Substitutions in a minibinder against an archaeal thioredoxin-like protein

The target was a thioredoxin-like fold domain-containing protein from Archaea.

Target sequence: MEGLVVSGRFKIVIFKSERTPKYSQVVKTVRSSLEKLGLDLEVEEVDVSKNPEMAVRSGVISTPTIDIVGLNWRFIGLPTEDELIAVLESLKEEGEKRGKEE

Starting binder sequence: GDEEAAKLLKELAEKFSKGELTDKEVKEIAKKVKKEAEKKNPELAKILEKILKGDETKEKIYKEFQKVLEKNPEKQPKLKAAAFIIILYYFPN

Predicted complex (target, then binder):
């Protein structure tokens, strides 16, 4: 039940380009963080050179940018795993608050 | 009505994605994007001028561009997209 509520409201979008250095490390950090937290979120990768209008409409100014849709939070550049986990843990807190308010 | 911006964006995006842009080509296209921006978005034109002069830091360019994107998010999407690719070319990180 909790996983469905969280996964239905939140996803991660990674904005990238051909020139994004160490992009595989960015993806690994995101997926490792989700795995450690037991979060099953959709991860979408967007190449900004293929859809640059979408990127600017989303306010992306550089790559990589990691957008946590639903939290109104983003990282510009490559965060550490600890930084990413600290933000993603708030998704568990949101789930707990909604359950108690019932 | 931003047919010129659409042409400039198409050339930039296609060549950028293939790694085929040269410094000369980007400079020439950026001058044309700046000229279009002078008509429609003077703040964006100033950013492009600073990039072409080469006398501003990456951090200041990003900050100014972020303000342009936030101010009127639905206006001039093709022109803003062209400027975005130019910024990615000059500041790849």
């Amino acid at each position: 039940m909790e996983g469905l509520v969280v996964s239905g409201r939140f996803k991660i979008v990674i904005f990238k380009s051909e020139r994004t250095p160490k992009y595989s490390q960015v993806v690994k950090t995101v997926r490792s963080s989700l795995e450690k937290l037991g979060l099953d979120l959709e991860v979408e990768e967007v190449d900004v050179s293929k859809n640059p209008e979408m990127a600017v409409r989303s306010g992306v100014i550089s790559t990589p940018t990691i957008d946590i849709v639903g939290l109104n939070w983003r990282f510009i550049g490559l965060p550490t795993e600890d930084e990413l986990i600290a933000v993603l843990e708030s998704l568990k807190e949101e789930g707990e608050k909604r359950g108690k308010e019932e | 009505g931003d047919e010129e911006a659409a042409k400039l964006l198409k050339e930039l995006a296609e060549k950028f994605s293939k790694g085929e842009l040269t410094d000369k080509e980007v400079k020439e296209i950026a001058k044309k994007v700046k000229k279009e921006a002078e008509k429609k978005n003077p703040e964006l034109a100033k950013i492009l001028e600073k990039i072409l002069k080469g006398d501003e830091t990456k951090e200041k360019i990003y900050k100014e561009f972020q303000k342009v994107l936030e101010k009127n998010p639905e206006k001039q999407p093709k022109l803003k997209a062209a400027a975005f690719i130019i910024i990615l070319y000059y500041f790849p990180n």

All structures and outcomes described here are computed predictions that have not been verified by measurement.

The first mutant, Leu88Phe, was predicted to bind more weakly than the starting design, which remained the current lead. In binder helix 5, Leu88 had rested against target Ser62, whereas the phenylalanine met target Ser17. Binder Leu9, Phe16 and Phe84 also lost contact with target Pro52, Arg19 and Val60, respectively, suggesting that the bulky ring disturbed the wider fit.

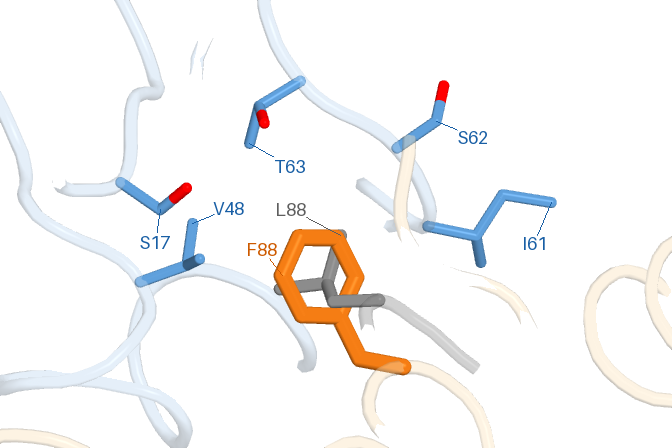
Leu88Phe, with the old side chain in gray, the new one in orange, and target residues including Ser17 and Ser62 in blue. These views use one predicted model apiece and draw its polar contacts as dashes; only those that persist from model to model count as bonds in the text.

Combining Phe16Ile, Glu74Asn and Leu88Ile gave a mutant predicted to bind far more weakly, and it was dropped. In the current lead, Phe16 of helix 1 lay against target Ser17, Arg19 and Ser49, loop residue Glu74 formed a salt bridge with target Arg57, and Leu88 met target Ser62. The mutant could not be placed reliably on the target, so its contacts offered no explanation.

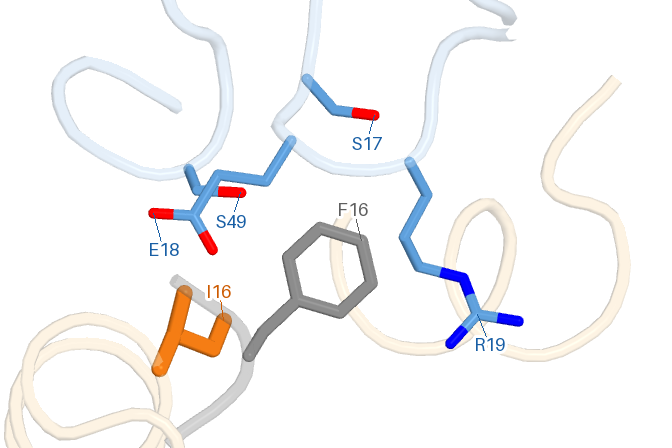
Phe16Ile beside target Ser17, Glu18, Arg19 and Ser49.

With Lys78Arg and Leu88Val, both in helix 5, predicted binding was about the same, and neither was kept. The arginine only grazed target Glu53, giving up the lysine's salt bridge, while the valine left target Ser62 and merely brushed nearby loops. Binder Lys80 also lost contact with target Val56. Apparently none of these contacts was essential.

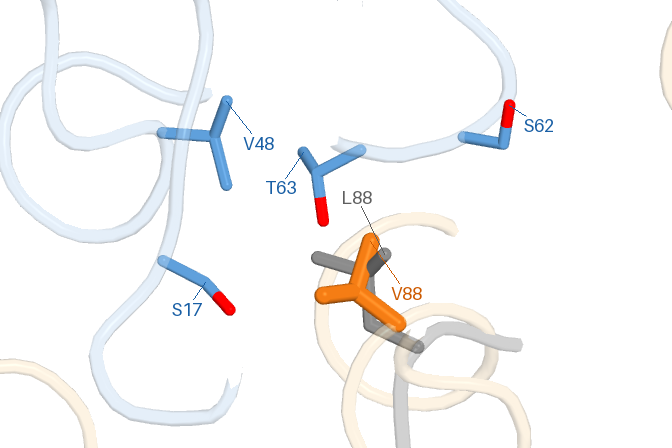
Leu88Val among target Ser17, Val48, Ser62 and Thr63.

Asn93His, at the binder's C-terminus, made no clear difference to predicted binding and was not adopted. The asparagine had skimmed target Pro21 and Thr63, and the histidine settled against Pro21. A contact at a chain end, which is often mobile, may be worth little.

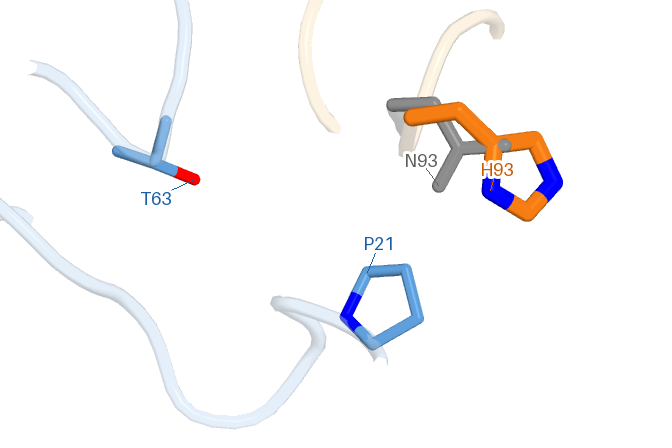
Asn93His near target Pro21 and Thr63.

The Pro77Leu mutant was predicted to bind more tightly and became the current lead. At the start of binder helix 5, the proline had scarcely reached target Glu53 and Arg57. Leucine packed against both and against Val56, all on a target helix. Binder Glu74 and Asn93 gained packing with target Arg57 and Thr63, respectively, although binder Leu88 left target Ser62. The longer nonpolar side chain probably helped by covering the valine and the hydrocarbon portions of its charged neighbors.

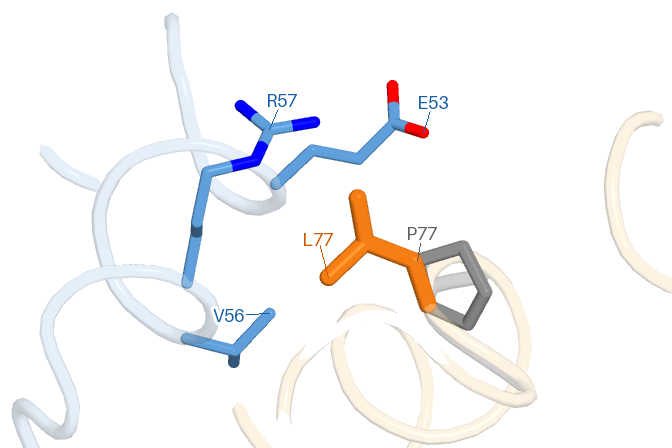
Pro77Leu facing target Glu53, Val56 and Arg57.

Gln76Ser with Leu77Ala was predicted to bind more weakly, so Leu77 stayed. Binder loop position 76 had no lasting target contact as either residue. Alanine at 77 still reached target Arg57 but lost Glu53 and Val56, and binder Asn93 stopped packing against target Thr63. Shortening the leucine was the likelier cause, though it was not tested alone.

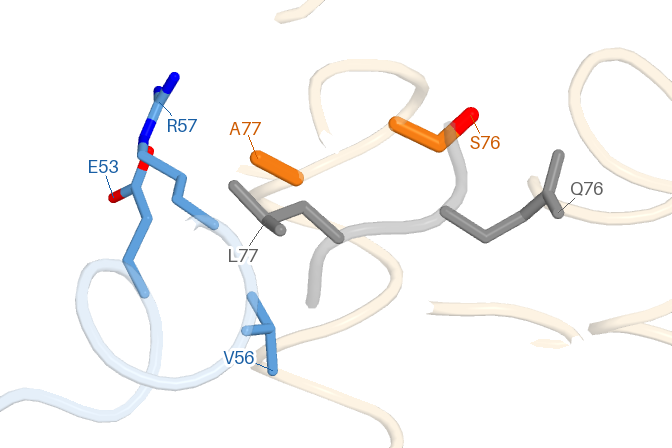
Leu77Ala and Gln76Ser with target Glu53, Val56 and Arg57.

A mutant carrying Phe84Tyr and Asn93Tyr was expected to bind about as tightly as the current lead and was set aside. Phe84, in binder helix 5, had covered a nonpolar patch of target Val48, Ala55, Val56, Val60 and Ile61. Tyrosine traded target Val60 for Pro52 and hydrogen-bonded to the Ile61 backbone. Meanwhile, binder Tyr93 lost the asparagine's hydrogen bond to the target Thr63 backbone. The changes may have cancelled, or each may have mattered little.

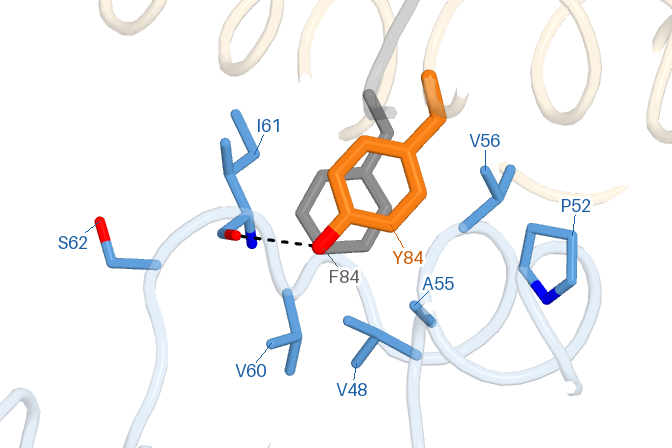
Phe84Tyr amid target Val48, Pro52, Ala55, Val56, Val60 and Ile61.

With Phe84Leu and Ile85Leu together, the binder was predicted to bind more tightly, and this mutant became the current lead. Leu84 kept target Val48, Val56 and Ile61 while releasing Ala55 and Val60. Binder Ile85 had touched only target Pro52, but Leu85 reached Val48 and Ser49 too. Binder Leu88 gained target Val48 and Ser62, while binder Asn93 let go of target Thr63. The paired leucines may have fitted this largely nonpolar surface better, but their separate contributions were unresolved.

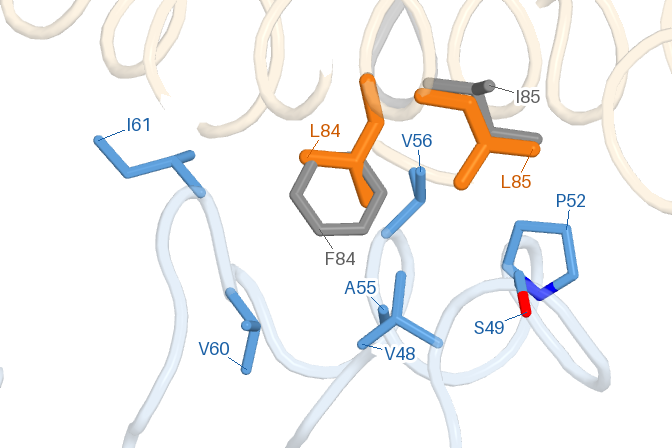
Phe84Leu and Ile85Leu against target Val48, Ser49, Pro52, Val56 and Ile61.

Pro73Leu, Leu84Pro and Pro92Asp produced a mutant predicted to bind far more weakly, which was discarded. The binder's loop prolines had made only glancing contacts, Pro73 with target Val56 and Arg57, and Pro92 with target Arg19, Pro21 and Thr63. No dependable bound arrangement emerged for the mutant. Proline lacks the backbone hydrogen that a helix needs for its hydrogen bonds, so at 84 it plausibly distorted helix 5 over the nonpolar patch, though the other substitutions may have contributed.

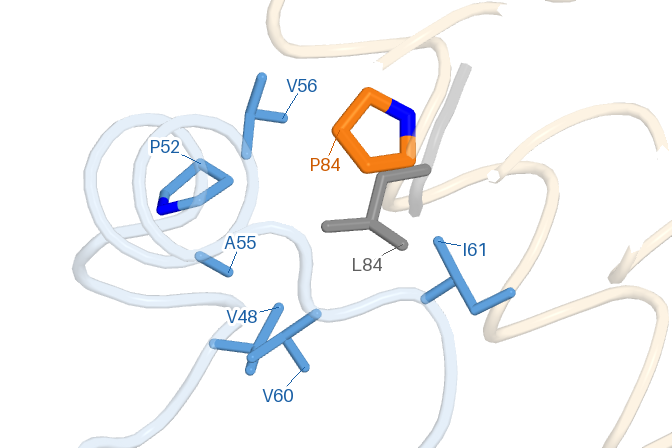
Leu84Pro laid onto the earlier design's pose, near target Val48, Val56 and Ile61.

The combination of Tyr62His, Pro73Ala and Leu88Thr was predicted to bind more tightly and took over as the current lead. In binder helix 4, His62 preserved the tyrosine's contacts with target Ile61 and Ser62. Binder Ala73 settled onto target Val56, which the proline had only brushed, and binder Asn93 gained target Pro21. Thr88 gave up the leucine's packing against target Val48 and Ser62, making only faint contacts. A closer loop fit may have helped, but no single substitution could be credited.

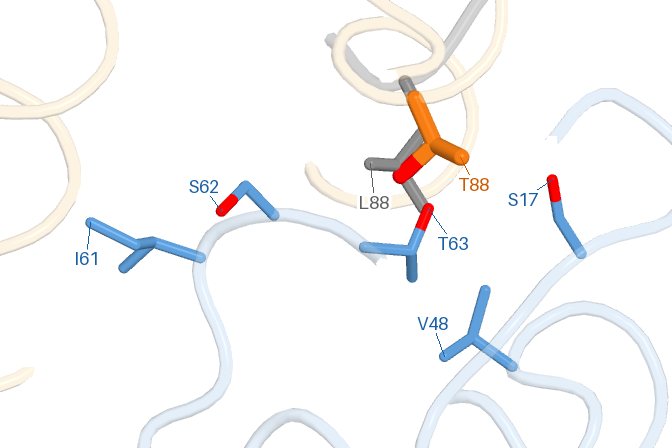
Leu88Thr surrounded by target Ser17, Val48, Ile61, Ser62 and Thr63.

Pairing Phe16Tyr with Leu85Ile gave a mutant predicted to bind more weakly, leaving the current lead in place. Binder Tyr16 retained the phenylalanine's contacts, added target Glu18 and hydrogen-bonded to target Ser17. Binder Ile85 held target Ser49 and Pro52 but lost Val48. An added hydrogen bond need not be a net gain, because both partners must give up bonds to water.

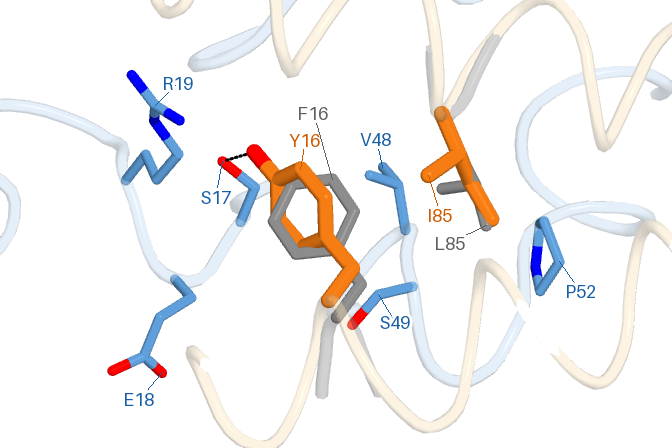
Phe16Tyr and Leu85Ile with target Ser17, Glu18, Arg19, Val48, Ser49 and Pro52.

Predicted binding was essentially unchanged by Asp2Glu and Tyr89Phe, and neither was carried forward. Binder position 2, in helix 1, made no steady contact either way. In helix 5, Phe89 kept both the packing and the backbone hydrogen bond with target Arg19, suggesting that the tyrosine hydroxyl was dispensable.

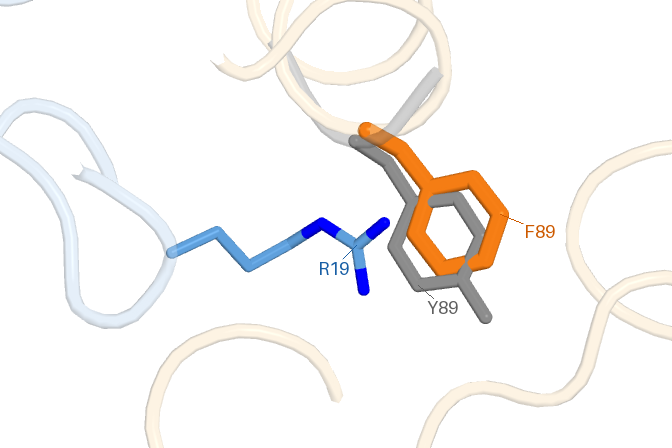
Tyr89Phe next to target Arg19.

The binder substitutions Ser17Gln, Lys18Val and Thr88Ile left predicted binding about level and were not kept. In helix 1, Gln17 maintained the serine's contact with target Lys50 and added packing against target Ser49, with a hydrogen bond to its backbone. Binder position 18 stayed out of steady contact, and Ile88, like the threonine, only skimmed the target. The extra contacts brought no evident benefit.

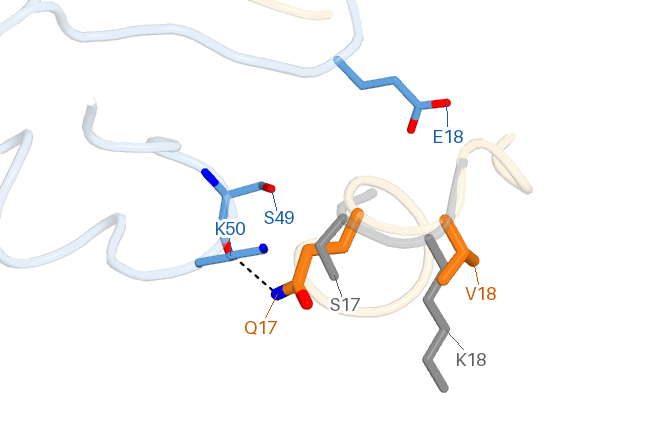
Binder Ser17Gln and Lys18Val near target Glu18, Ser49 and Lys50.

Leu85Ile alone was predicted to bind about as tightly as the current lead, which kept its leucine. Isoleucine again lost target Val48 while holding Ser49 and Pro52. Since that loss was tolerated, Phe16Tyr was the likely liability in the earlier pairing. The result also hinted that Phe84Leu had mattered more than Ile85Leu, although the surrounding sequence had since changed.

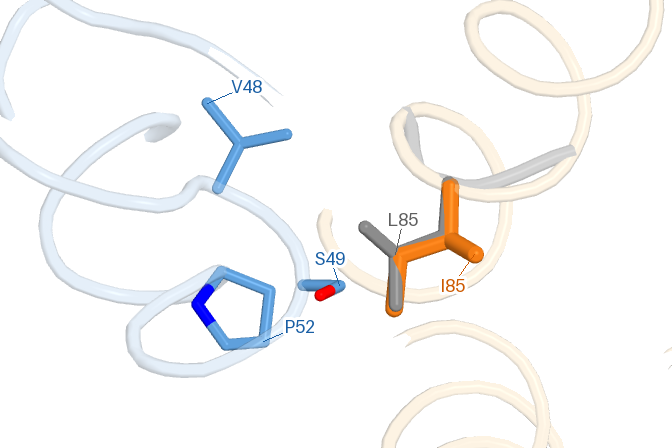
Leu85Ile opposite target Val48, Ser49 and Pro52.

Ala73Gln and Asn93Thr, both in binder loops, had little effect on predicted binding and were passed over. Gln73 lost the alanine's contact with target Val56, and binder Glu74 stopped packing against target Arg57, while Thr93 stayed on target Pro21. The alanine's contact therefore seemed not to be critical.

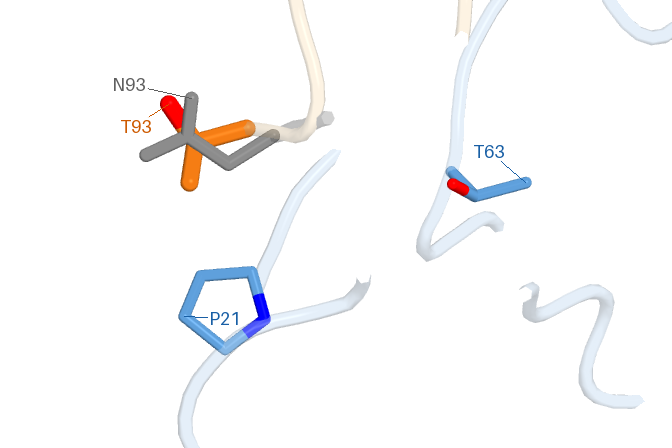
Asn93Thr alongside target Pro21 and Thr63.

With Ala13Pro and Lys18Leu in helix 1, the mutant was predicted to bind far more weakly and was rejected. Binder Ala13 had hardly touched target Ser49, and the proline pressed against target Pro52 instead. Binder Leu9 lost target Pro52 and Glu53, and binder Phe16 lost target Arg19. As position 18 had no stable contact before or after, distortion of the helix by proline was the likeliest explanation.

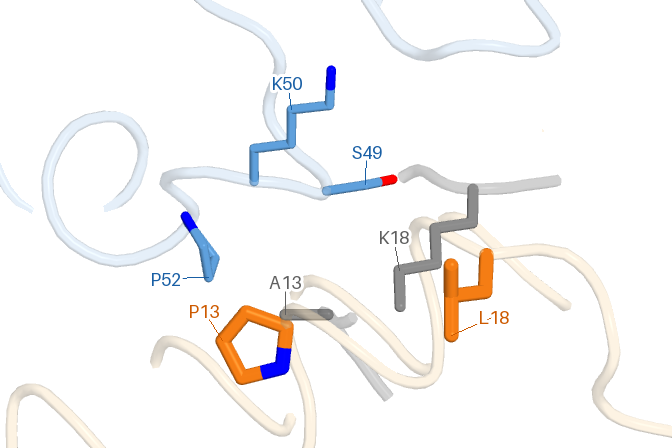
Ala13Pro and Lys18Leu with target Ser49, Lys50 and Pro52.

The best design overall carried Tyr62His, Pro73Ala, Pro77Leu, Phe84Leu, Ile85Leu and Leu88Thr. It was predicted to bind far more tightly than the starting design, and its interface was modelled with confidence.

Final binder sequence: GDEEAAKLLKELAEKFSKGELTDKEVKEIAKKVKKEAEKKNPELAKILEKILKGDETKEKIHKEFQKVLEKNAEKQLKLKAAALLIITYYFPN

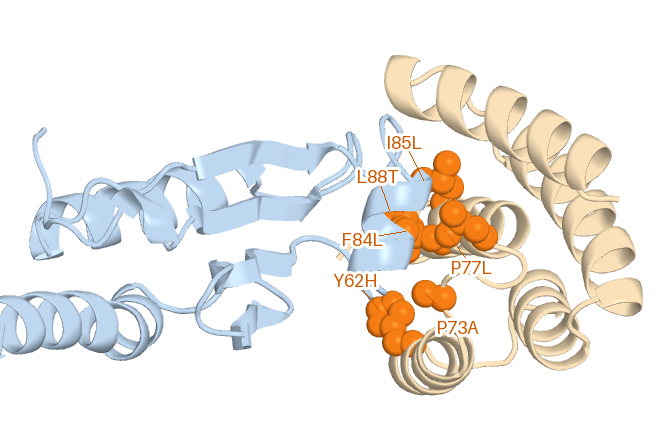
The final complex, with the target in pale blue, the binder in pale orange, and side chains that differ from the start as orange spheres.

The predictions favored a binder that covered target Val48, Pro52, Ala55, Val56 and Ile61 with aliphatic side chains from helix 5. Leucine at binder position 77 had the clearest support, followed by the leucine pair at 84 and 85, with isoleucine tolerated at 85. Around them, binder Leu9 and Ala81 met target Pro52 and Glu53, while binder His62, Phe65 and Gln66 gathered around target Ile61. Aromatic rings at binder positions 16 and 89 lay against target Arg19, with phenylalanine apparently preferred at 16. Binder Glu74 and Lys78 formed salt bridges with target Arg57 and Glu53, though the latter bridge appeared expendable.

Binder position 88 accepted small or aliphatic residues but disfavored phenylalanine, and the C-terminus tolerated varied side chains. The predictions also argued against shortening Leu77 or placing proline within helices 1 and 5, although that evidence came from combined substitutions. Overall, they favored well-fitted nonpolar packing on intact helices, and no mutant that added a hydrogen bond through a new tyrosine or glutamine was predicted to bind more tightly.